Fitting an antibody to a MoaD/ThiS family protein

How can an antibody cover exposed hydrophobic side chains while satisfying the charges scattered among them? This site on a MoaD/ThiS family protein from Sphingomonadales mixes leucine, methionine and phenylalanine with arginines and acids, which are costly to bury without polar partners. All structures and outcomes here are predictions, with no binding measurements behind them.

Target sequence: MRICFFGKMGDVIGREVEIEIPASTATVAGLRRLLAEHFPAAAGALGEARLRACIADAMVNDSHSIAGVERVEFFPPLSGG

Starting antibody variable domains: VH: QVQLQESGPGLVKPSETLSLTCTVSGFSINNQFWHWVRQAPGKGLEWLGVITPDEDILYNTPFTSRLTISVDTSKNQFSLKLSSVTAADTAVYYCARLKKMTESHWGQGTLVTVSS VL: EIVLTQSPDFQSVTPKEKVTITCRASQSIESYLHWYQQKPDQSPKLLIKHGSTLLSGIPSRFSGSGSGTDFTLTINSLEAEDAATYYCQQAFDYPFTFGQGTKLEIK

Predicted structure:
């Protein structure tokens, strides 16, 4: 799965990473946890609801399935707050 | 399928507030990023700002003191207000769904003239 | 803010010739670059998304290439209907920005 980080998050992790997603990681919530394990310096930010997940250019909630998903994008708050 | 339509007054007096509404049809406004762009006559495209339905907003820097973008999810609409207008604000105003990876959708545009 | 500089600003072109328009970004935008065509009194029309992906219904004479900072829109055999103004737009980071435009006219 390809994962893109926009804004300041991209400065911490990189704009784009390729990560193999285990079968036990079925939702966006699980993906955030997996990414926090891969990138401990970003773990706090990855857990914040204000960091939005997008699939196919649409915002999705944390319960959204990632099965068969090739790309997930994470966006910081537009205004910072 | 997705259609955006701008509406509002075509003539605004200097120092007053320009007010426009974009009606979205064929698609739900929810979970999307909605944009305003303008184009002065004979000039290029200028991005004004973006709003999400949960009211996260970003304005282009020159407009932060004058621009208000809002959304009404019950009407499937989002709106623009630009205060203290001058002749420099005369432009065609577009509402748009601008996307990073997939198709973009634009309204037909509406000319707003700032004149006394 | 990411500045996009197009070249040329204006070009008068004979039908069936190859046209090349360039767009240079002030920093790397990877492949988050889109190309629009705009005819008089019309809204912009997306031709190419994400550097090189041709939109459905756009003639195959249009192509896009490049990544990072340097991007090119190519019209391999210009048709009279291609007379328009062309804009690049970056979707890498907010604020989204456009190039200043390239006007193509037919000789």
């Amino acid at each position: 799965m390809r994962i893109c980080f926009f804004g300041k998050m991209g400065d911490v992790i990189g704009r784009e990473v390729e990560i193999e997603i285990p079968a036990s990681t079925a939702t966006v919530a699980g993906l955030r946890r997996l990414l926090a394990e891969h990138f401990p310096a970003a773990a706090g930010a990855l857990g914040e609801a204000r960091l939005r997940a997008c699939i196919a250019d649409a915002m999705v909630n944390d319960s959204h399935s990632i099965a068969g998903v090739e790309r997930v994008e994470f966006f910081p708050p537009l205004s910072g707050g | 399928q997705v259609q955006l339509q701008e509406s509002g007054p075509g003539l605004v007096k200097p120092s007053e507030t320009l007010s426009l509404t974009c009606t979205v049809s064929g698609f739900s406004i929810n979970n999307q990023f909605w944009h305003w762009v303008r184009q002065a006559p004979g000039k290029g495209l200028e991005w004004l700002g973006v709003i999400t339905p949960d009211e996260d907003i970003l304005y282009n820097t020159p407009f932060t003191s004058r621009l208000t973008i809002s959304v009404d999810t019950s009407k499937n609409q989002f709106s623009l207000k630009l205060s203290s207008v001058t002749a420099a604000d005369t432009a065609v105003y577009y509402c748009a769904r601008l996307k990073k990876m997939t198709e973009s959708h634009w309204g037909q545009g509406t000319l707003v003239t700032v004149s006394s | 803010e990411i500045v996009l500089t197009q070249s040329p600003d204006f070009q008068s072109v004979t039908p069936k010739e190859k046209v090349t328009i360039t767009c240079r970004a002030s920093q790397s935008i990877e492949s988050y670059l889109h190309w629009y065509q705009q005819k008089p009194d019309q809204s912009p029309k997306l031709l190419i998304k994400h550097g090189s992906t041709l939109l459905s219904g756009i003639p195959s004479r249009f192509s896009g290439s490049g990544s990072g900072t340097d991007f090119t829109l190519t019209i391999n055999s210009l048709e009279a209907e291609d007379a328009a103004t062309y804009y690049c737009q970056q979707a890498f980071d907010y604020p989204f920005t456009f190039g200043q435009g390239t006007k193509l006219e037919i000789k």

Residues are numbered sequentially along each chain. Each design applies its swaps to the working design, the best one so far, and is compared with it.

1. Problem: What comes of changing heavy-chain methionine 101 to arginine? Solution: It scores above the start and becomes the working design. Both residues hydrogen-bond through their backbone to target Asp57 and rest against target Arg71. Arginine also brings a like charge near Arg71, so these contacts do not explain the gain.

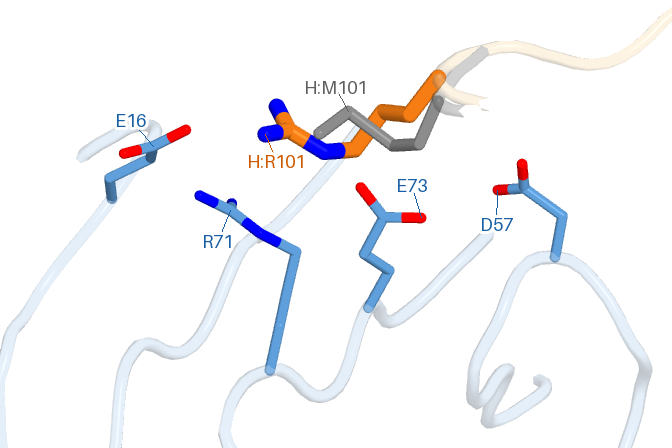
Heavy-chain methionine 101 (gray) to arginine (orange), with target Glu16, Asp57, Arg71 and Glu73 in blue. Each close-up shows one of several predicted models, with close polar atoms joined by dashes; the text follows the consensus of the predictions, so the two can differ.

2. Problem: How does heavy-chain isoleucine 57 to threonine fare? Solution: It scores about level and is not kept. Either side chain only grazes target Leu78 and Ser79, which may be why the added polarity matters little.

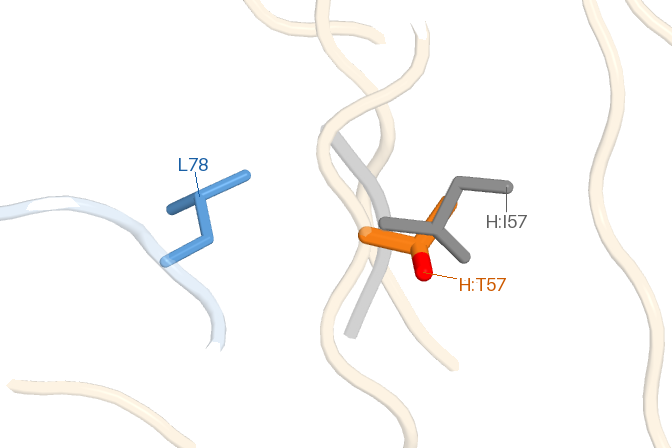
Heavy-chain isoleucine 57 to threonine, beside target Leu78.

3. Problem: What about heavy-chain leucine 58 to tryptophan with light-chain tyrosine 94 to phenylalanine? Solution: The pair scores below the working design. Both positions still touch target Leu78, and tryptophan also reaches target Gly81. The contacts offer no clear cause for the drop.

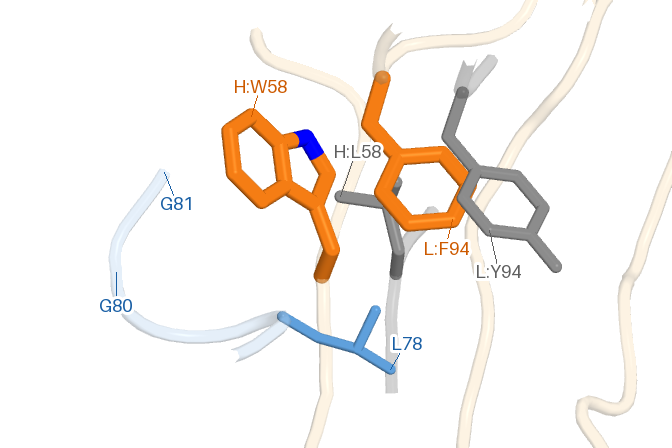
Heavy-chain leucine 58 to tryptophan and light-chain tyrosine 94 to phenylalanine, near target Leu78 and Gly81.

4. Problem: What follows from heavy-chain aspartate 54 to tyrosine? Solution: This lands far below the working design, with no reliable placement on the target. The aspartate forms a salt bridge with target Arg52, and a bulky, neutral ring is probably a poor substitute for that charge.

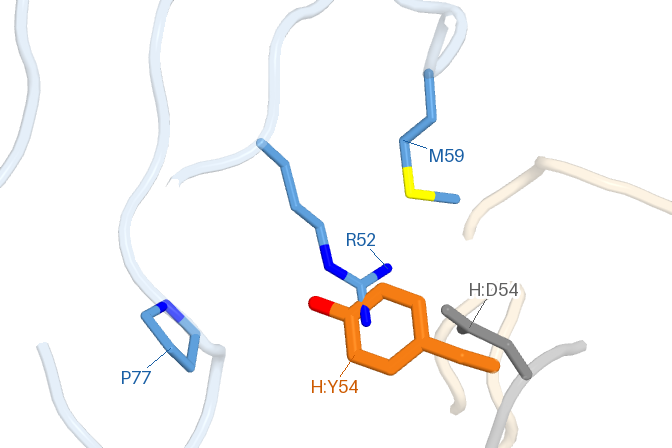
Heavy-chain aspartate 54 to tyrosine, overlaid on the earlier pose near target Arg52, Met59 and Pro77.

5. Problem: How do heavy-chain leucine 58 to phenylalanine and arginine 101 to glutamate combine? Solution: They score far below the working design. The original residues touch target Leu78 and Arg71, respectively, but the new complex is too uncertain to interpret. An acid near Arg71 looks sensible, yet its own effect cannot be separated here.

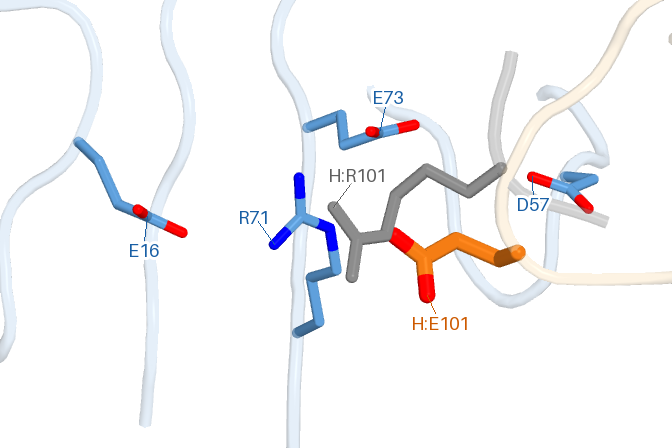
Heavy-chain arginine 101 to glutamate, with target Asp57, Arg71 and Glu73.

6. Problem: What happens with heavy-chain phenylalanine 33 to asparagine and threonine 102 to glycine? Solution: The result falls far below the working design, without a dependable pose. The swaps remove a ring lying against target Met59 and Leu78 and a hydroxyl bonded to target Asp57. Either loss could matter.

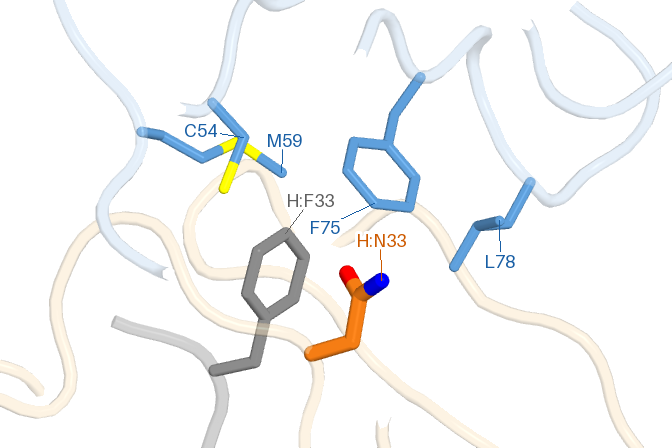
Heavy-chain phenylalanine 33 to asparagine, with target Cys54, Met59 and Leu78.

7. Problem: Where do heavy-chain valine 50 to alanine and arginine 101 to leucine rank? Solution: Far below the working design, with no trustworthy geometry. Alanine offers less surface where valine meets target Leu78, and leucine removes the charge beside target Arg71, but the cause remains open.

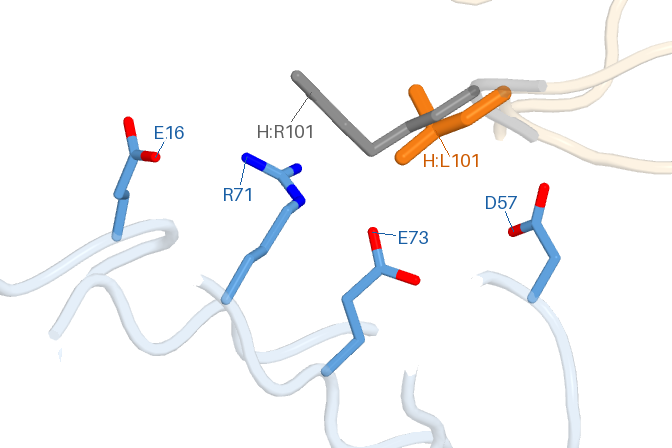
Heavy-chain arginine 101 to leucine, with target Asp57, Arg71 and Glu73.

8. Problem: What of heavy-chain aspartate 56 to glutamine plus arginine 101 to glutamine? Solution: This scores far below the working design and cannot be placed with confidence. The aspartate pairs with target Arg52 and hydrogen-bonds to the backbone of target Leu78. Glutamine cannot form the salt bridge, which may contribute.

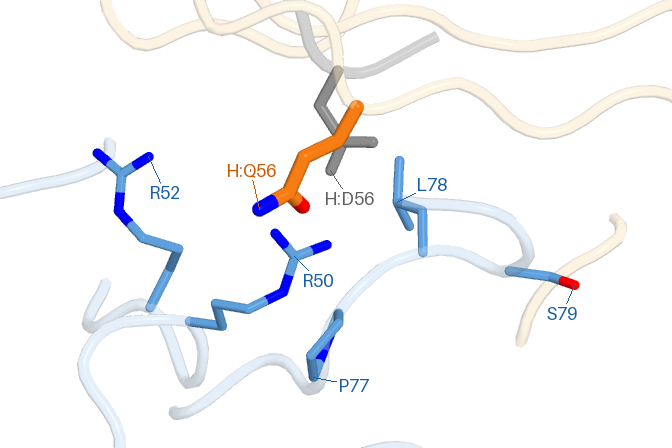
Heavy-chain aspartate 56 to glutamine, with target Arg52, Leu78 and Ser79.

9. Problem: How does heavy-chain lysine 100 to arginine fare alongside light-chain tyrosine 32 to leucine? Solution: The pair scores above the working design, and both swaps carry forward. Heavy-chain Arg100 keeps lysine's contact with target Phe6, loses target Phe75 and adds a backbone hydrogen bond to target Asp57. Light-chain Leu32 gives up tyrosine's contact with Phe6 and finds no steady partner. Elsewhere, heavy-chain Asp56 gains a bond to the backbone of target Ser79. The new bonds may outweigh the lost packing.

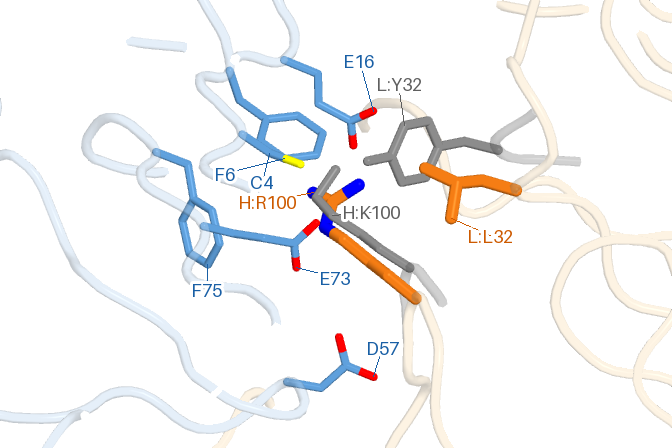
Heavy-chain lysine 100 to arginine and light-chain tyrosine 32 to leucine, with target Phe6, Asp57 and Phe75.

10. Problem: What results from heavy-chain lysine 99 to alanine and light-chain leucine 32 to tyrosine? Solution: This design scores above the working design and replaces it. Alanine still touches target Asp57, though without lysine's bond to that residue's backbone. The restored tyrosine meets target Phe6 and hydrogen-bonds to target Glu73. A ring with a hydroxyl plausibly suits those neighbors, but neither swap can take sole credit.

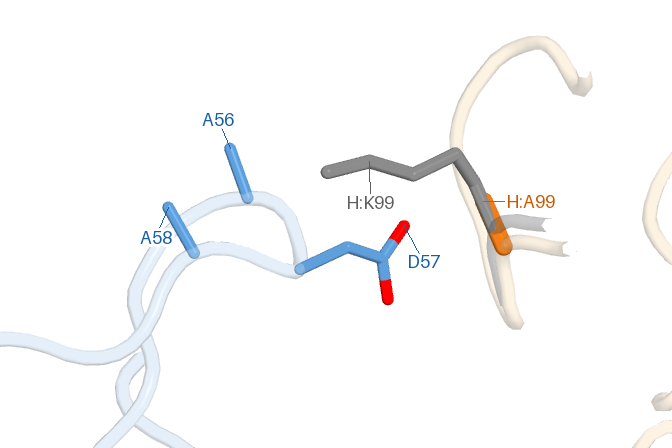
Heavy-chain lysine 99 to alanine, with target Ala56, Asp57 and Ala58.

11. Problem: What about heavy-chain arginine 101 to serine with light-chain tyrosine 32 to phenylalanine? Solution: Together they score far below the working design. Serine retains the backbone bond to target Asp57 but loses contact with target Arg71. Phenylalanine touches target Cys4, Phe6 and Arg15 but cannot hydrogen-bond to target Glu73. The added packing apparently fails to compensate.

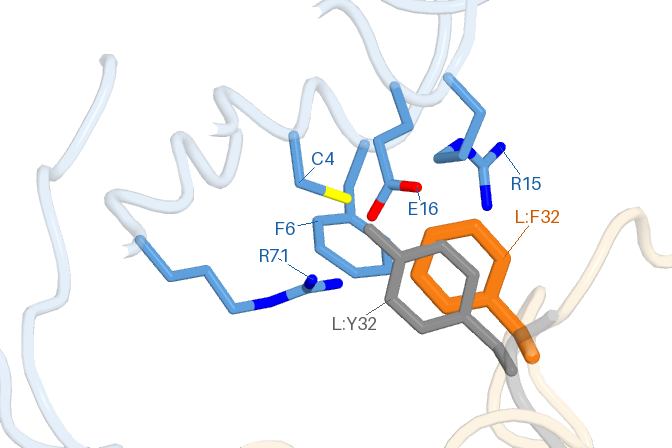
Light-chain tyrosine 32 to phenylalanine near target Cys4, Phe6 and Arg15, with the old binder overlaid on the new pose.

12. Problem: How do heavy-chain aspartate 56 to histidine and threonine 102 to asparagine perform? Solution: They fall far below the working design. Histidine lies against target Arg52, Pro77 and Leu78, without aspartate's salt bridge or bonds to the target backbone. Asparagine preserves the bonds to target Asp57 but leaves target Ala56. Heavy-chain Arg101 also loses its bond to Asp57, so the damage may be spread across both loops.

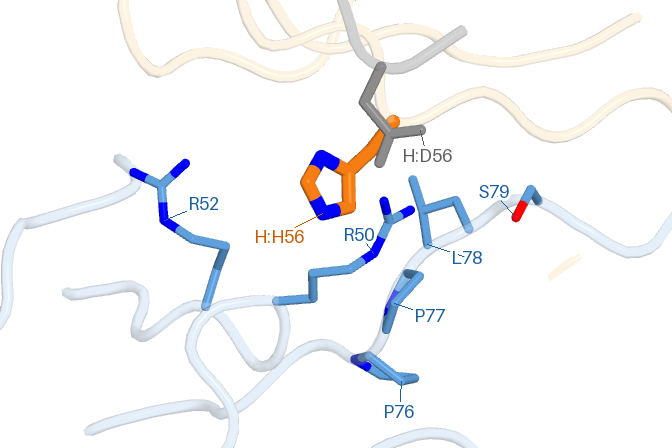
Heavy-chain aspartate 56 to histidine, with target Arg52, Pro77, Leu78 and Ser79.

13. Problem: What comes of heavy-chain leucine 58 to phenylalanine and arginine 100 to leucine? Solution: The pair ranks far below the working design. Both positions keep their target partners, Leu78 for the first and Phe6, Phe75 and Asp57 for the second, so local contacts give no explanation. Farther away, the light chain loses its polar links to target Arg15 and Glu73, which could contribute.

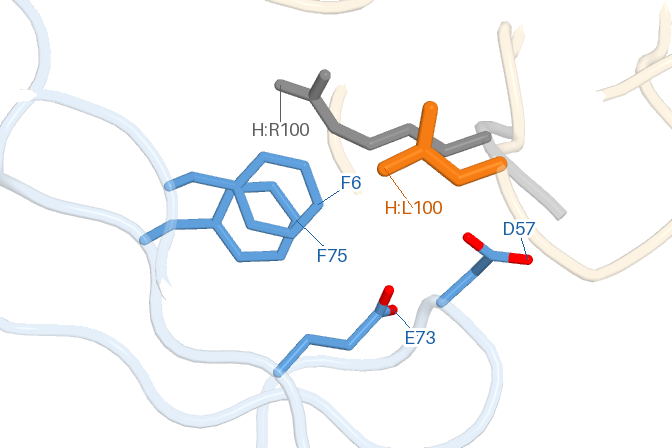
Heavy-chain arginine 100 to leucine, with target Phe6, Asp57, Glu73 and Phe75.

14. Problem: Where do heavy-chain phenylalanine 33 to aspartate and arginine 101 to lysine land? Solution: Far below the working design, with an uncertain pose. Lysine conserves the charge near target Arg71, whereas aspartate replaces a ring nestled against target Cys54, Met59 and Leu78. An acid is probably costly in that nonpolar setting, although it is not tested alone.

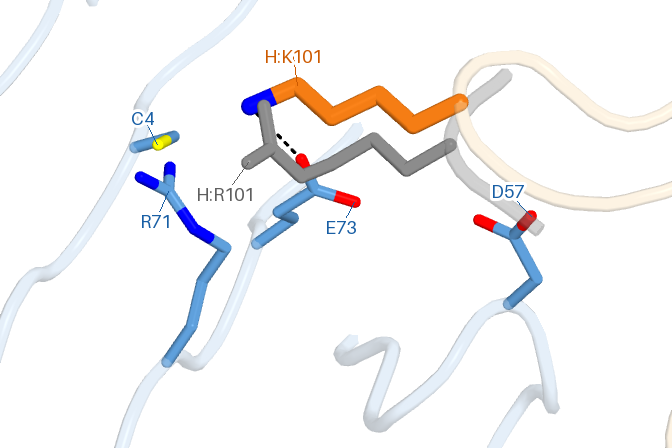
Heavy-chain arginine 101 to lysine, with target Asp57, Arg71 and Glu73.

15. Problem: What follows from heavy-chain threonine 102 to valine and light-chain glutamate 30 to aspartate? Solution: This scores below the working design. Valine keeps threonine's packing and backbone bond but lacks the hydroxyl that bonds to target Asp57. The shorter aspartate only brushes target Arg15, where glutamate forms a salt bridge. Either missing polar contact could account for the decline.

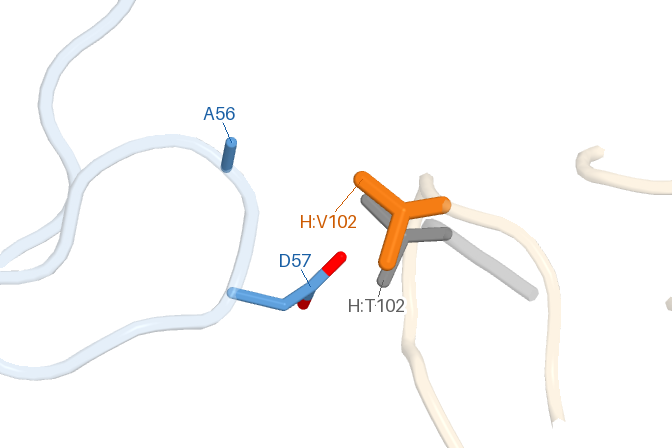
Heavy-chain threonine 102 to valine, with target Ala56 and Asp57.

16. Problem: How does heavy-chain alanine 99 to tyrosine fare with light-chain tyrosine 32 to arginine? Solution: It scores far below the working design. Heavy-chain Tyr99 still touches target Asp57, but neighboring heavy-chain Arg100 loses its bond there. Light-chain Arg32 trades the bond to target Glu73 for one to the backbone of target Phe5 and sits near target Arg15. Crowding and charge repulsion are both plausible causes.

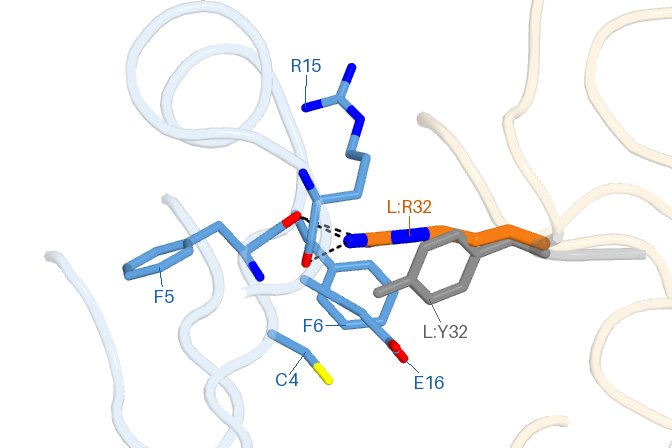
Light-chain tyrosine 32 to arginine near target Phe5, Phe6 and Arg15, with the old binder overlaid on the new pose.

17. Problem: What happens with heavy-chain threonine 52 to aspartate and arginine 101 to isoleucine? Solution: The result sits below the working design. Isoleucine keeps arginine's contacts with target Asp57 and Arg71. Aspartate retains target Met59 and also touches target Leu78, while heavy-chain Asn31 and Phe33 lose their packing against Met59 and Leu78, respectively. The new charge may unsettle this hydrophobic patch, though either swap could be responsible.

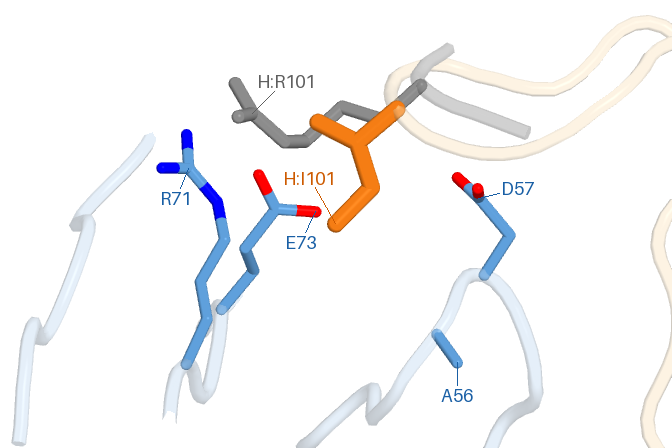
Heavy-chain arginine 101 to isoleucine, with target Asp57, Arg71 and Glu73.

Design 10 is the best overall, scoring far above the start with a confidently predicted interface. It carries heavy-chain Ala99, Arg100 and Arg101, and its light chain matches the starting one.

Final sequences: VH: QVQLQESGPGLVKPSETLSLTCTVSGFSINNQFWHWVRQAPGKGLEWLGVITPDEDILYNTPFTSRLTISVDTSKNQFSLKLSSVTAADTAVYYCARLARRTESHWGQGTLVTVSS VL: EIVLTQSPDFQSVTPKEKVTITCRASQSIESYLHWYQQKPDQSPKLLIKHGSTLLSGIPSRFSGSGSGTDFTLTINSLEAEDAATYYCQQAFDYPFTFGQGTKLEIK

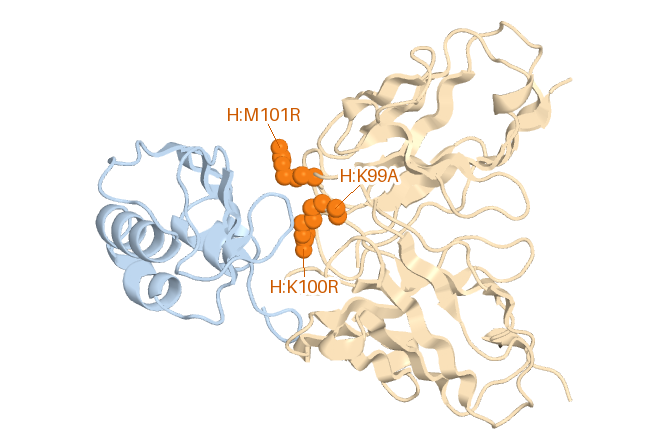
The final complex, with the target pale blue, the antibody pale orange and side chains that differ from the start as orange spheres.

What does this target want? The predictions favor nonpolar cover for target Met59 and Leu78. Heavy-chain Phe33 spans both, while heavy-chain Val50 and Leu58 and light-chain Tyr94 gather around Leu78. Next to this patch, they favor acids at heavy-chain 54 and 56 facing target Arg52, with the clearest evidence at 54.

Around target Asp57, the favored arrangement is a small residue at heavy-chain 99, arginines at 100 and 101, and threonine at 102, with the backbone supplying much of the hydrogen bonding. Arginine outscores methionine at heavy-chain 101 for reasons that remain unclear. Light-chain Tyr32 offers a ring to target Phe6 and a hydroxyl to target Glu73, and light-chain Glu30 has the length to reach target Arg15.

The predictions discourage removing those heavy-chain acids, making heavy-chain 33 polar, putting an aromatic ring at heavy-chain 58, or placing a positive charge beside target Arg15. Most of these cautions come from paired swaps, so they hold most firmly for the combinations tried.